Client: The target is a cyclic nucleotide-binding domain-containing protein from Candidatus Marinimicrobia.

Target: MISEENKKLLFSASIFSGLSTEQLSGVLDVAEEVSFSEGDVIMTEGEEGGELYVVIEGKVQIEKSAGEGSTIKIAQSEQRGMMLGEMSLVDMKPRSATVRADSDLKMVSISRESLADIFDKDPKVLATISLNIARALSDRLRHSNDMLTDFFGHFTA

Starting binder: SFVFEVYWRSRQGRNVYVRLEYEGDEQEALAALDLLVAAAKTGSEDAVRRLLRVPERHGFRTERR

Predicted complex (target, then binder):
């Protein structure tokens, strides 16, 4: 059962942008509130996963292998509304990163099966969530392109 | 803000640890993570060092000594 305060935080999450109050309530009816302690692993790079997570409160650390014992980690002081595991949910490929709790952590978990149930009942809701995921990935792609352009422009200028 | 920790072992076996602050948004930080991973996977110290030397153009501020 997701609290009213936590529901308010989820309204501001970009993944749920454009949903009405009733539509978001329907999503949250199939969501599960989950908690982690500092150091707990939420998902492991290279493993299968069927859940999308949205941070309510706490910090996560995202880790990616960079070959032969090398890792690159990113952490943030505030990560409310951050979505995790969205790519595996969309493309059904293994987790692209390891996600670890960097504090006591509270999130919602939404399974692939639960999203399929949402689609069967109201396809517009899943379409909206999918578009929000696509927008986040499009933004990330644009930033990658800008960074590469600046990087190569530095060498060629 | 975001903090990157780069734990990287070069092809020559040298261990490199770098800590960077990033003041941009989430999608910029996630894009930067992927670029750093790609550079590190080449095994090229030059590629990693060059990417780490462009912190102000992408909101990075280095704390490396």
């Amino acid at each position: 059962m997701i609290s009213e305060e936590n529901k308010k935080l989820l309204f501001s999450a970009s993944i749920f942008s454009g949903l009405s109050t009733e539509q978001l309530s329907g999503v949250l009816d199939v969501a599960e509130e989950v908690s982690f302690s500092e150091g707990d692993v939420i998902m492991t790079e290279g493993e299968e996963g069927g859940e999308l997570y949205v941070v309510i409160e706490g910090k996560v650390q995202i880790e990616k292998s960079a070959g032969e014992g090398s890792t690159i980690k990113i952490a943030q002081s505030e990560q409310r509304g951050m979505m995790l595991g969205e790519m595996s949910l969309v493309d059904m490929k293994p987790r692209s990163a390891t996600v670890r709790a960097d504090s006591d952590l509270k999130m919602v978990s939404i399974s692939r099966e639960s999203l399929a149930d949402i689609f069967d009942k109201d396809p517009k809701v899943l379409a909206t969530i999918s578009l929000n995921i696509a927008r986040a990935l499009s933004d990330r792609l644009r930033h990658s392109n800008d960074m590469l352009t600046d990087f190569f422009g530095h060498f060629t200028a | 803000s975001f903090v990157f920790e780069v734990y990287w072992r070069s092809r020559q076996g040298r261990n490199v640890y770098v800590r960077l602050e990033y003041e941009g948004d989430e999608q910029e930080a996630l894009a930067a993570l992927d670029l750093l991973v790609a550079a590190a996977k080449t095994g090229s110290e030059d590629a990693v060092r060059r990417l780490l030397r462009v912190p102000e153009r992408h909101g990075f501020r280095t704390e490396r000594r």

Consultant: Every structure and outcome here is a computational prediction, not a measurement.

Client: What does Q12E+E28K do to the binder?

Consultant: Loop residue Q12 has no lasting target contact, while E28 in helix 1 lies against target H143 and M147. The mutant scores above the start and becomes the working design. K28 keeps the same partners and E12 finds none, so contacts don't explain the gain.

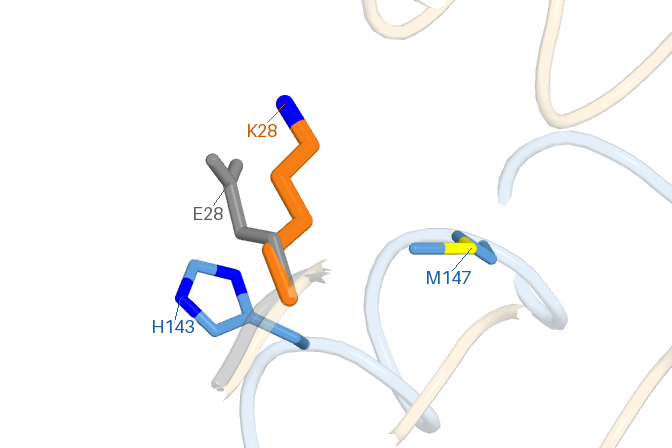
E28K beside target H143 and M147, with the old side chain gray, the new one orange and target residues blue. The close-ups each come from a single predicted structure, whose polar contacts are dashed; only those that persist from model to model count as bonds in the text.

Client: And L33Y+F60Y?

Consultant: L33 in helix 1 touches target K64 and I72; loop residue F60 grazes target M147. The pair is predicted to weaken binding greatly. Y33 turns to target I62 and A75, and Y60 rests on M147. Binder Y7, Q27 and D34 lose polar bonds, perhaps because the added bulk unseats the binder.

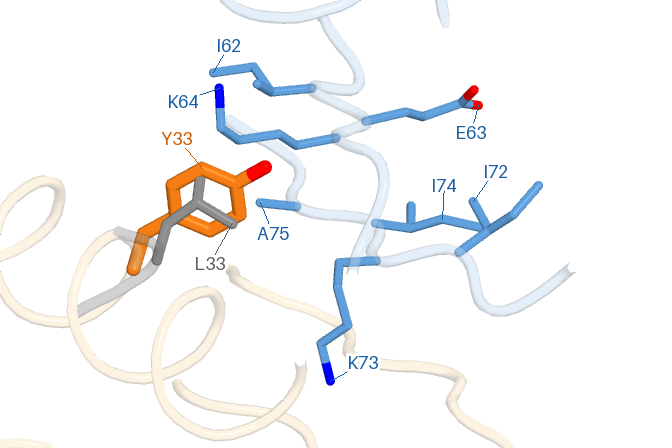
L33Y among target I62, K64, I72 and A75.

Client: What about Y22K+A47L?

Consultant: Neither Y22 in strand 2 nor A47 in helix 2 steadily touches the target. This mutant scores far above the working design and replaces it. K22 stays free, but L47 reaches target F151. Strand 1 also slides, with binder V3 pairing its backbone with target S77 instead of A75. The new hydrophobic contact plausibly helps, though neither substitution is tested alone.

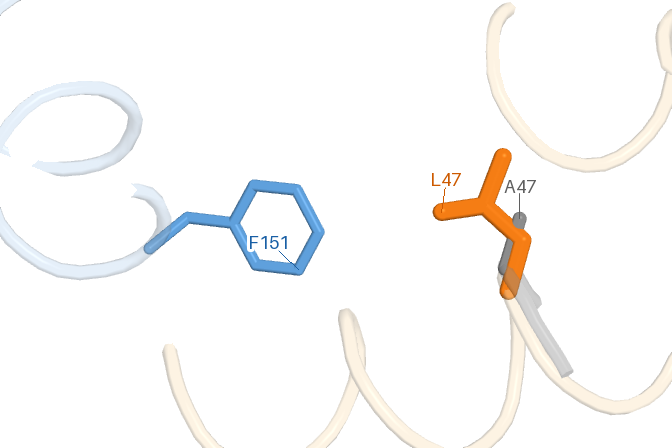
A47L near target F151, with the old binder overlaid on the new pose.

Client: How does F2A+D25F fare?

Consultant: F2 in strand 1 brushes target Q76, and loop residue D25 skims target H143. Predicted binding weakens. A2 and F25 only graze target S77 and Q76, respectively, so the new ring probably gains little burial.

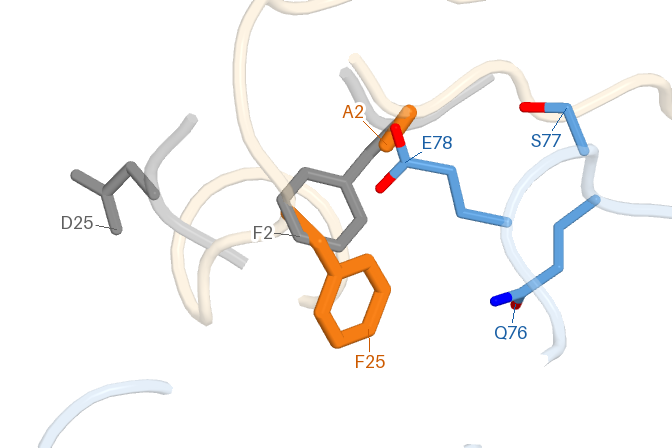
F2A+D25F near target Q76, S77 and E78, with the old binder overlaid on the new pose.

Client: And R9Q?

Consultant: R9 in strand 1 now has no steady target partner. The mutant scores about level with the working design and is not kept. Q9 has no partner either, which likely explains the tie.

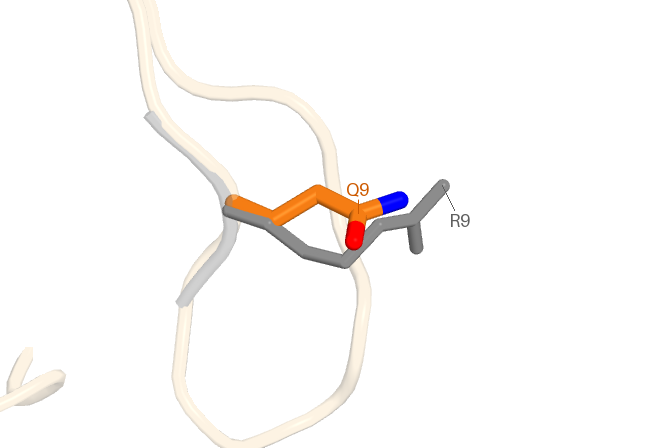
R9Q, with no target residue close enough to draw.

Client: What happens with A31K+L33I?

Consultant: In helix 1, A31 sits against target H143 and S144, and L33 now meets target I74. The mutant scores far below the working design. Its placement is too uncertain to assign contacts, but lysine may be too long for alanine's space.

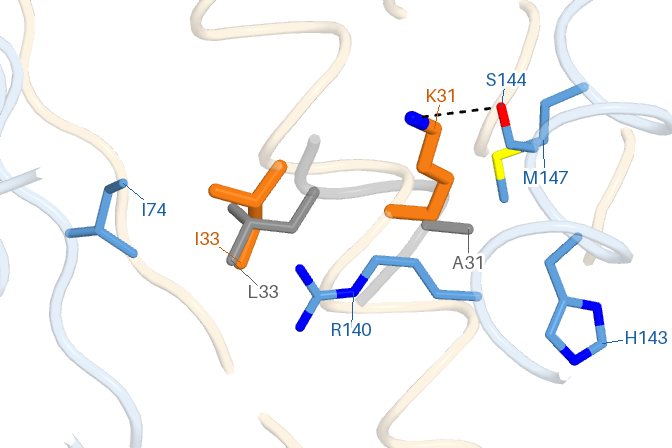
A31K+L33I with target I74, R140, H143 and S144.

Client: And Q27F+L33Y?

Consultant: Q27 in helix 1 lies along target A136, D139 and R140, with L33 on target I74. Together they are predicted to destabilize the complex severely. No reliable pose emerges; the rings may fit poorly where slimmer side chains sat.

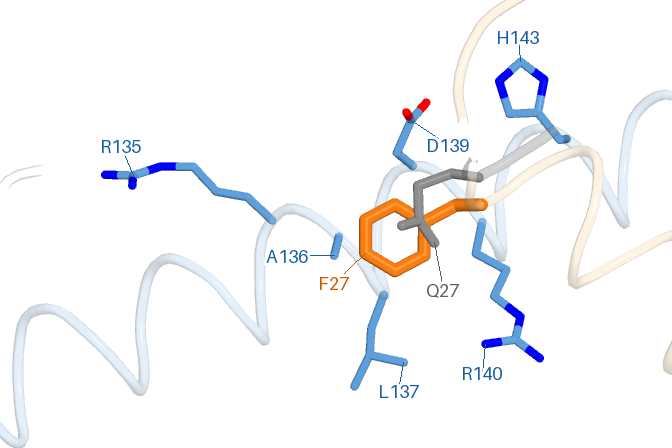
Q27F overlaid on the earlier pose, near target A136, D139 and R140.

Client: What does L33M+R50F do?

Consultant: L33 touches target I74, and R50 in helix 2 touches target F155. Binding is predicted to weaken sharply. M33 spreads across target I62 to K64 and I72 to I74, while F50 meets target F151 and H154. The binder shifts and strand 1 returns to its original pairing, suggesting that these contacts come at the expense of a better arrangement.

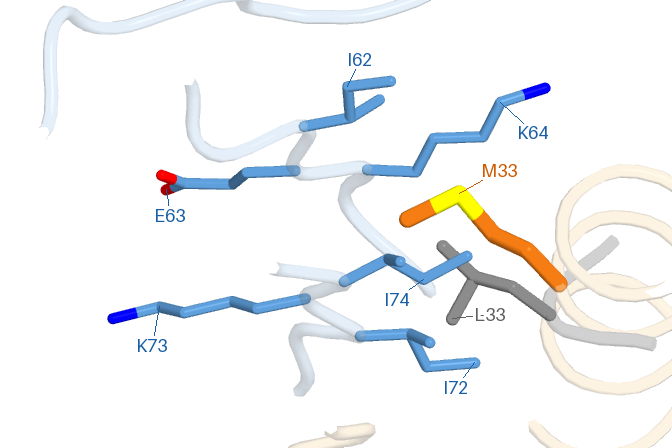
L33M among target I62, K64, I72 and I74, with the old binder overlaid on the new pose.

Client: How about P55F?

Consultant: P55 in helix 2 makes no lasting target contact. The substitution is predicted to strengthen binding and joins the working design. F55 presses against target M147, binder H58 gains contact with target D146 and D150, and binder Q27 hydrogen-bonds to target R140. Covering methionine probably helps, and removing proline may steady the helix.

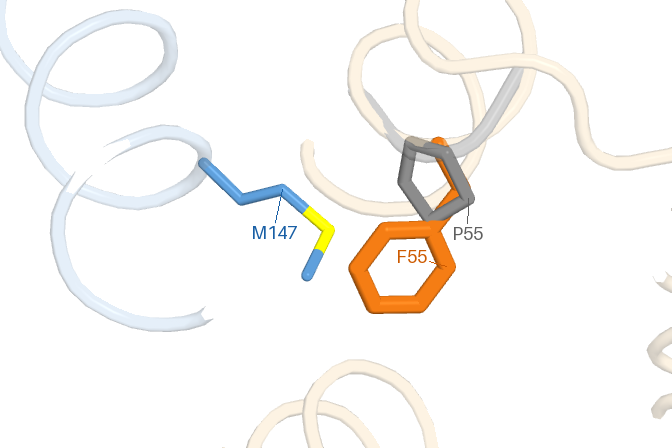
P55F beside target M147.

Client: And F4W?

Consultant: F4 in strand 1 rests on target Q76. Predicted binding is essentially unchanged, so F4 stays. W4 meets the same residue, and its larger ring apparently adds little.

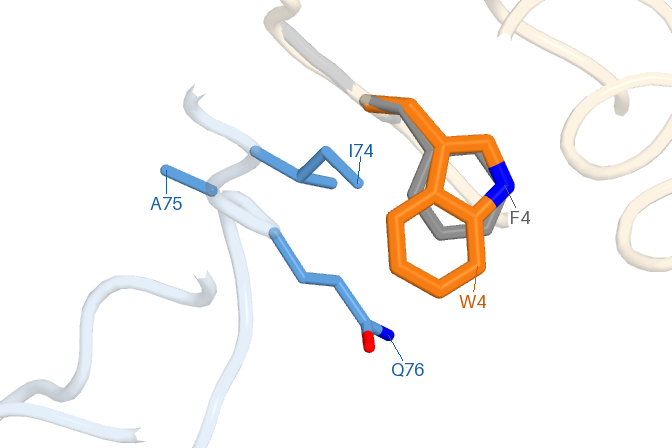
F4W near target I74, A75 and Q76.

Client: What comes of F2W+A31D?

Consultant: F2 grazes target Q76, while A31 nestles against target R140, H143 and S144. This scores far below the working design. W2 contacts target Q76 and M82, and D31 forms a salt bridge with R140, but binder Q27 loses target A136 and D139. Burying a charge may cost more than the bridge returns.

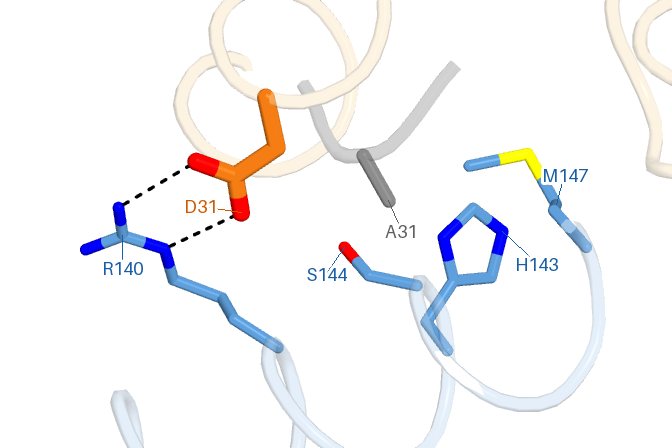
A31D facing target R140, H143 and S144.

Client: And A31V+R50Y?

Consultant: A31 touches target R140, H143 and S144; R50 only brushes target F151 and F155. A large loss in complex stability is predicted. V31 adds target M147, and Y50 meets target F151 and H154, hydrogen-bonding to the former's backbone. However, binder D34 loses its salt bridge to R140, and binder R57 its hydrogen bond to H154. Even valine may crowd the helices.

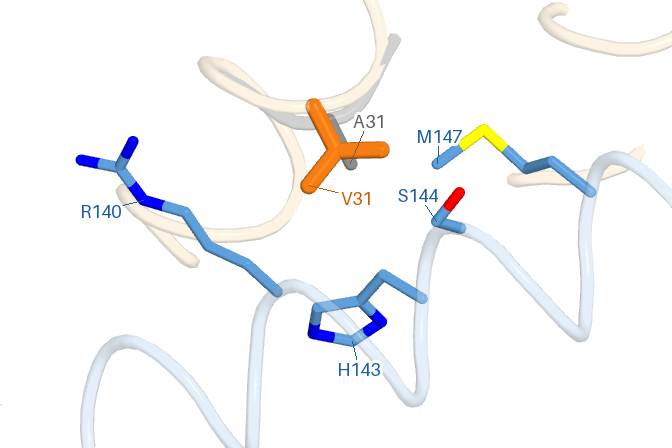
A31V with target R140, H143, S144 and M147.

Client: What about K28E+L33G?

Consultant: These helix 1 residues contact target H143 and I74, respectively. The mutant is predicted to weaken binding greatly. E28 retains H143, but G33 holds nothing, and binder V6 also loses I74. Glycine likely leaves a hydrophobic gap and loosens the helix, though the charge reversal could contribute.

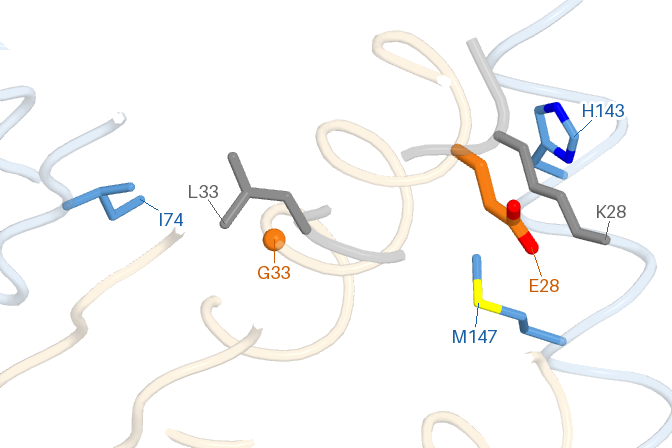
K28E+L33G near target I74, H143 and M147.

Client: How does E5P+V54K do?

Consultant: E5 in strand 1 pairs with the backbone of target A75; V54 in helix 2 covers target M147, D150 and F151. The result scores far below the working design. P5 keeps a backbone bond, although proline cannot donate one. K54 touches target F151 and H154, and binder R57 loses its salt bridge to D150. Lysine probably suits this partly hydrophobic patch poorly, and proline may strain the strand.

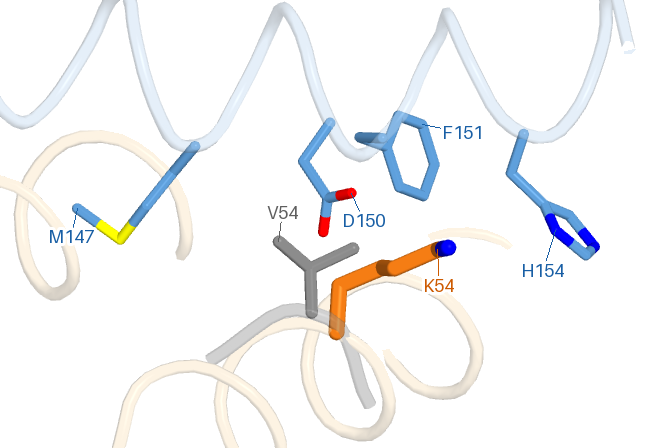
V54K among target M147, D150, F151 and H154.

Client: And E5H+A38E?

Consultant: E5 bonds to target A75 through its backbone, while A38 in helix 1 has no steady partner. The mutant roughly ties with the working design, which stays. H5 preserves the pairing and adds a hydrogen bond to target S77, suggesting that the backbone matters most here.

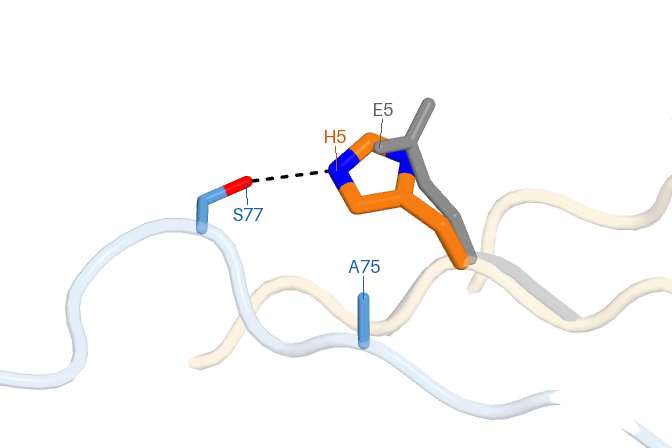
E5H beside target A75 and S77.

Client: What does D25N+A31D do?

Consultant: D25 sits near the like-charged target D139, and A31 against target R140, H143 and S144. The pair is predicted to destabilize the complex substantially. N25 grazes H143; D31 bonds to R140 and H143, while binder Q27 loses its hydrogen bond to R140. Any relief of repulsion seems outweighed by forcing aspartate into a tight space.

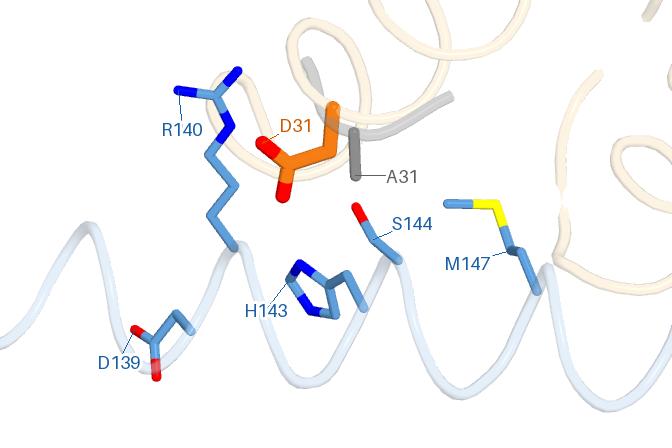
A31D near target D139, R140, H143 and S144.

Client: And L30W+L35F?

Consultant: In helix 1, L30 leans on target R140, and L35 on target M147 and L148. The mutant scores below the working design. Both rings retain those partners, with W30 adding target M82 and F35 target S144. The contacts offer no clear explanation, though crowding is possible.

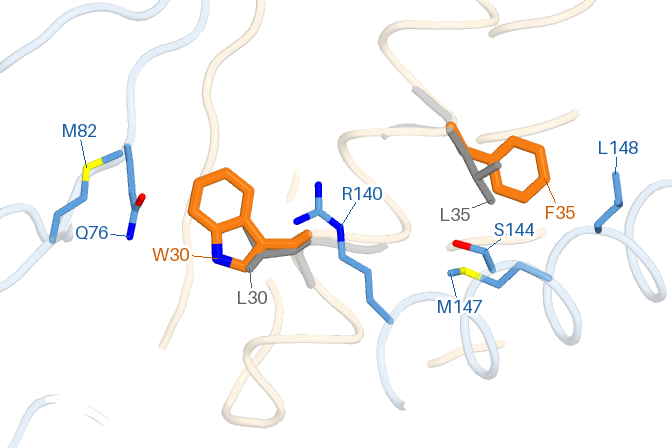
L30W+L35F with target M82, R140, S144, M147 and L148.

Client: What about V6W+L35I?

Consultant: V6 in strand 1 touches target I74, and L35 touches target M147 and L148. This is predicted to weaken binding. I35 keeps its partners, but W6 moves to target I72 as the binder shifts and strand 1 resumes its original pairing. Tryptophan's bulk may drive that slip.

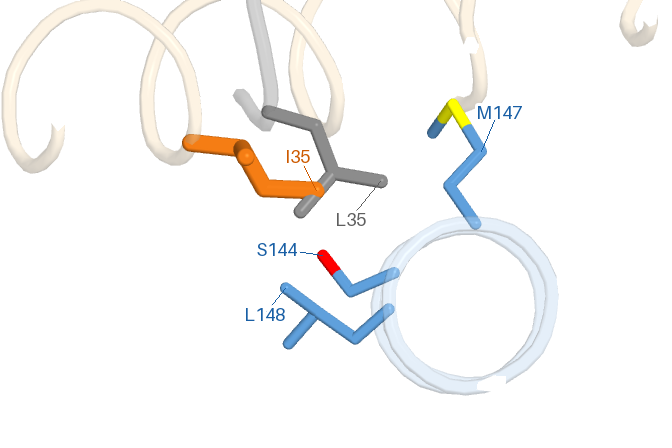
L35I beside target S144, M147 and L148.

Client: Which design is best overall?

Consultant: The one carrying Q12E+Y22K+E28K+A47L+P55F, which scores far above the start and has a confidently predicted interface.

Final binder: SFVFEVYWRSREGRNVYVRLEKEGDEQKALAALDLLVAAAKTGSEDLVRRLLRVFERHGFRTERR

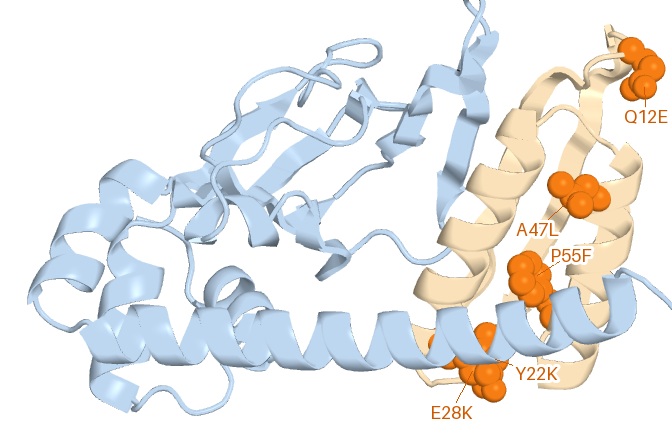
The final complex, with the target pale blue, the binder pale orange and substituted side chains as orange spheres.

Client: So what does this target want from a binder?

Consultant: The predictions favor a strand whose V3, E5 and Y7 pair backbone to backbone with target S77, A75 and K73. In helix 1, they favor polar Q27 and acidic D34 at target R140, tiny A31 against the target helix, and leucines at 33 and 35 on target I74 and on M147 and L148. In helix 2, hydrophobic L47, L51, V54 and F55 cover target M147 and F151, while R57 and H58 bond to target D150.

They argue against enlarging A31, replacing L33, placing a charge at binder position 54, or adding bulk that shifts the strand pairing, though each warning rests on paired substitutions.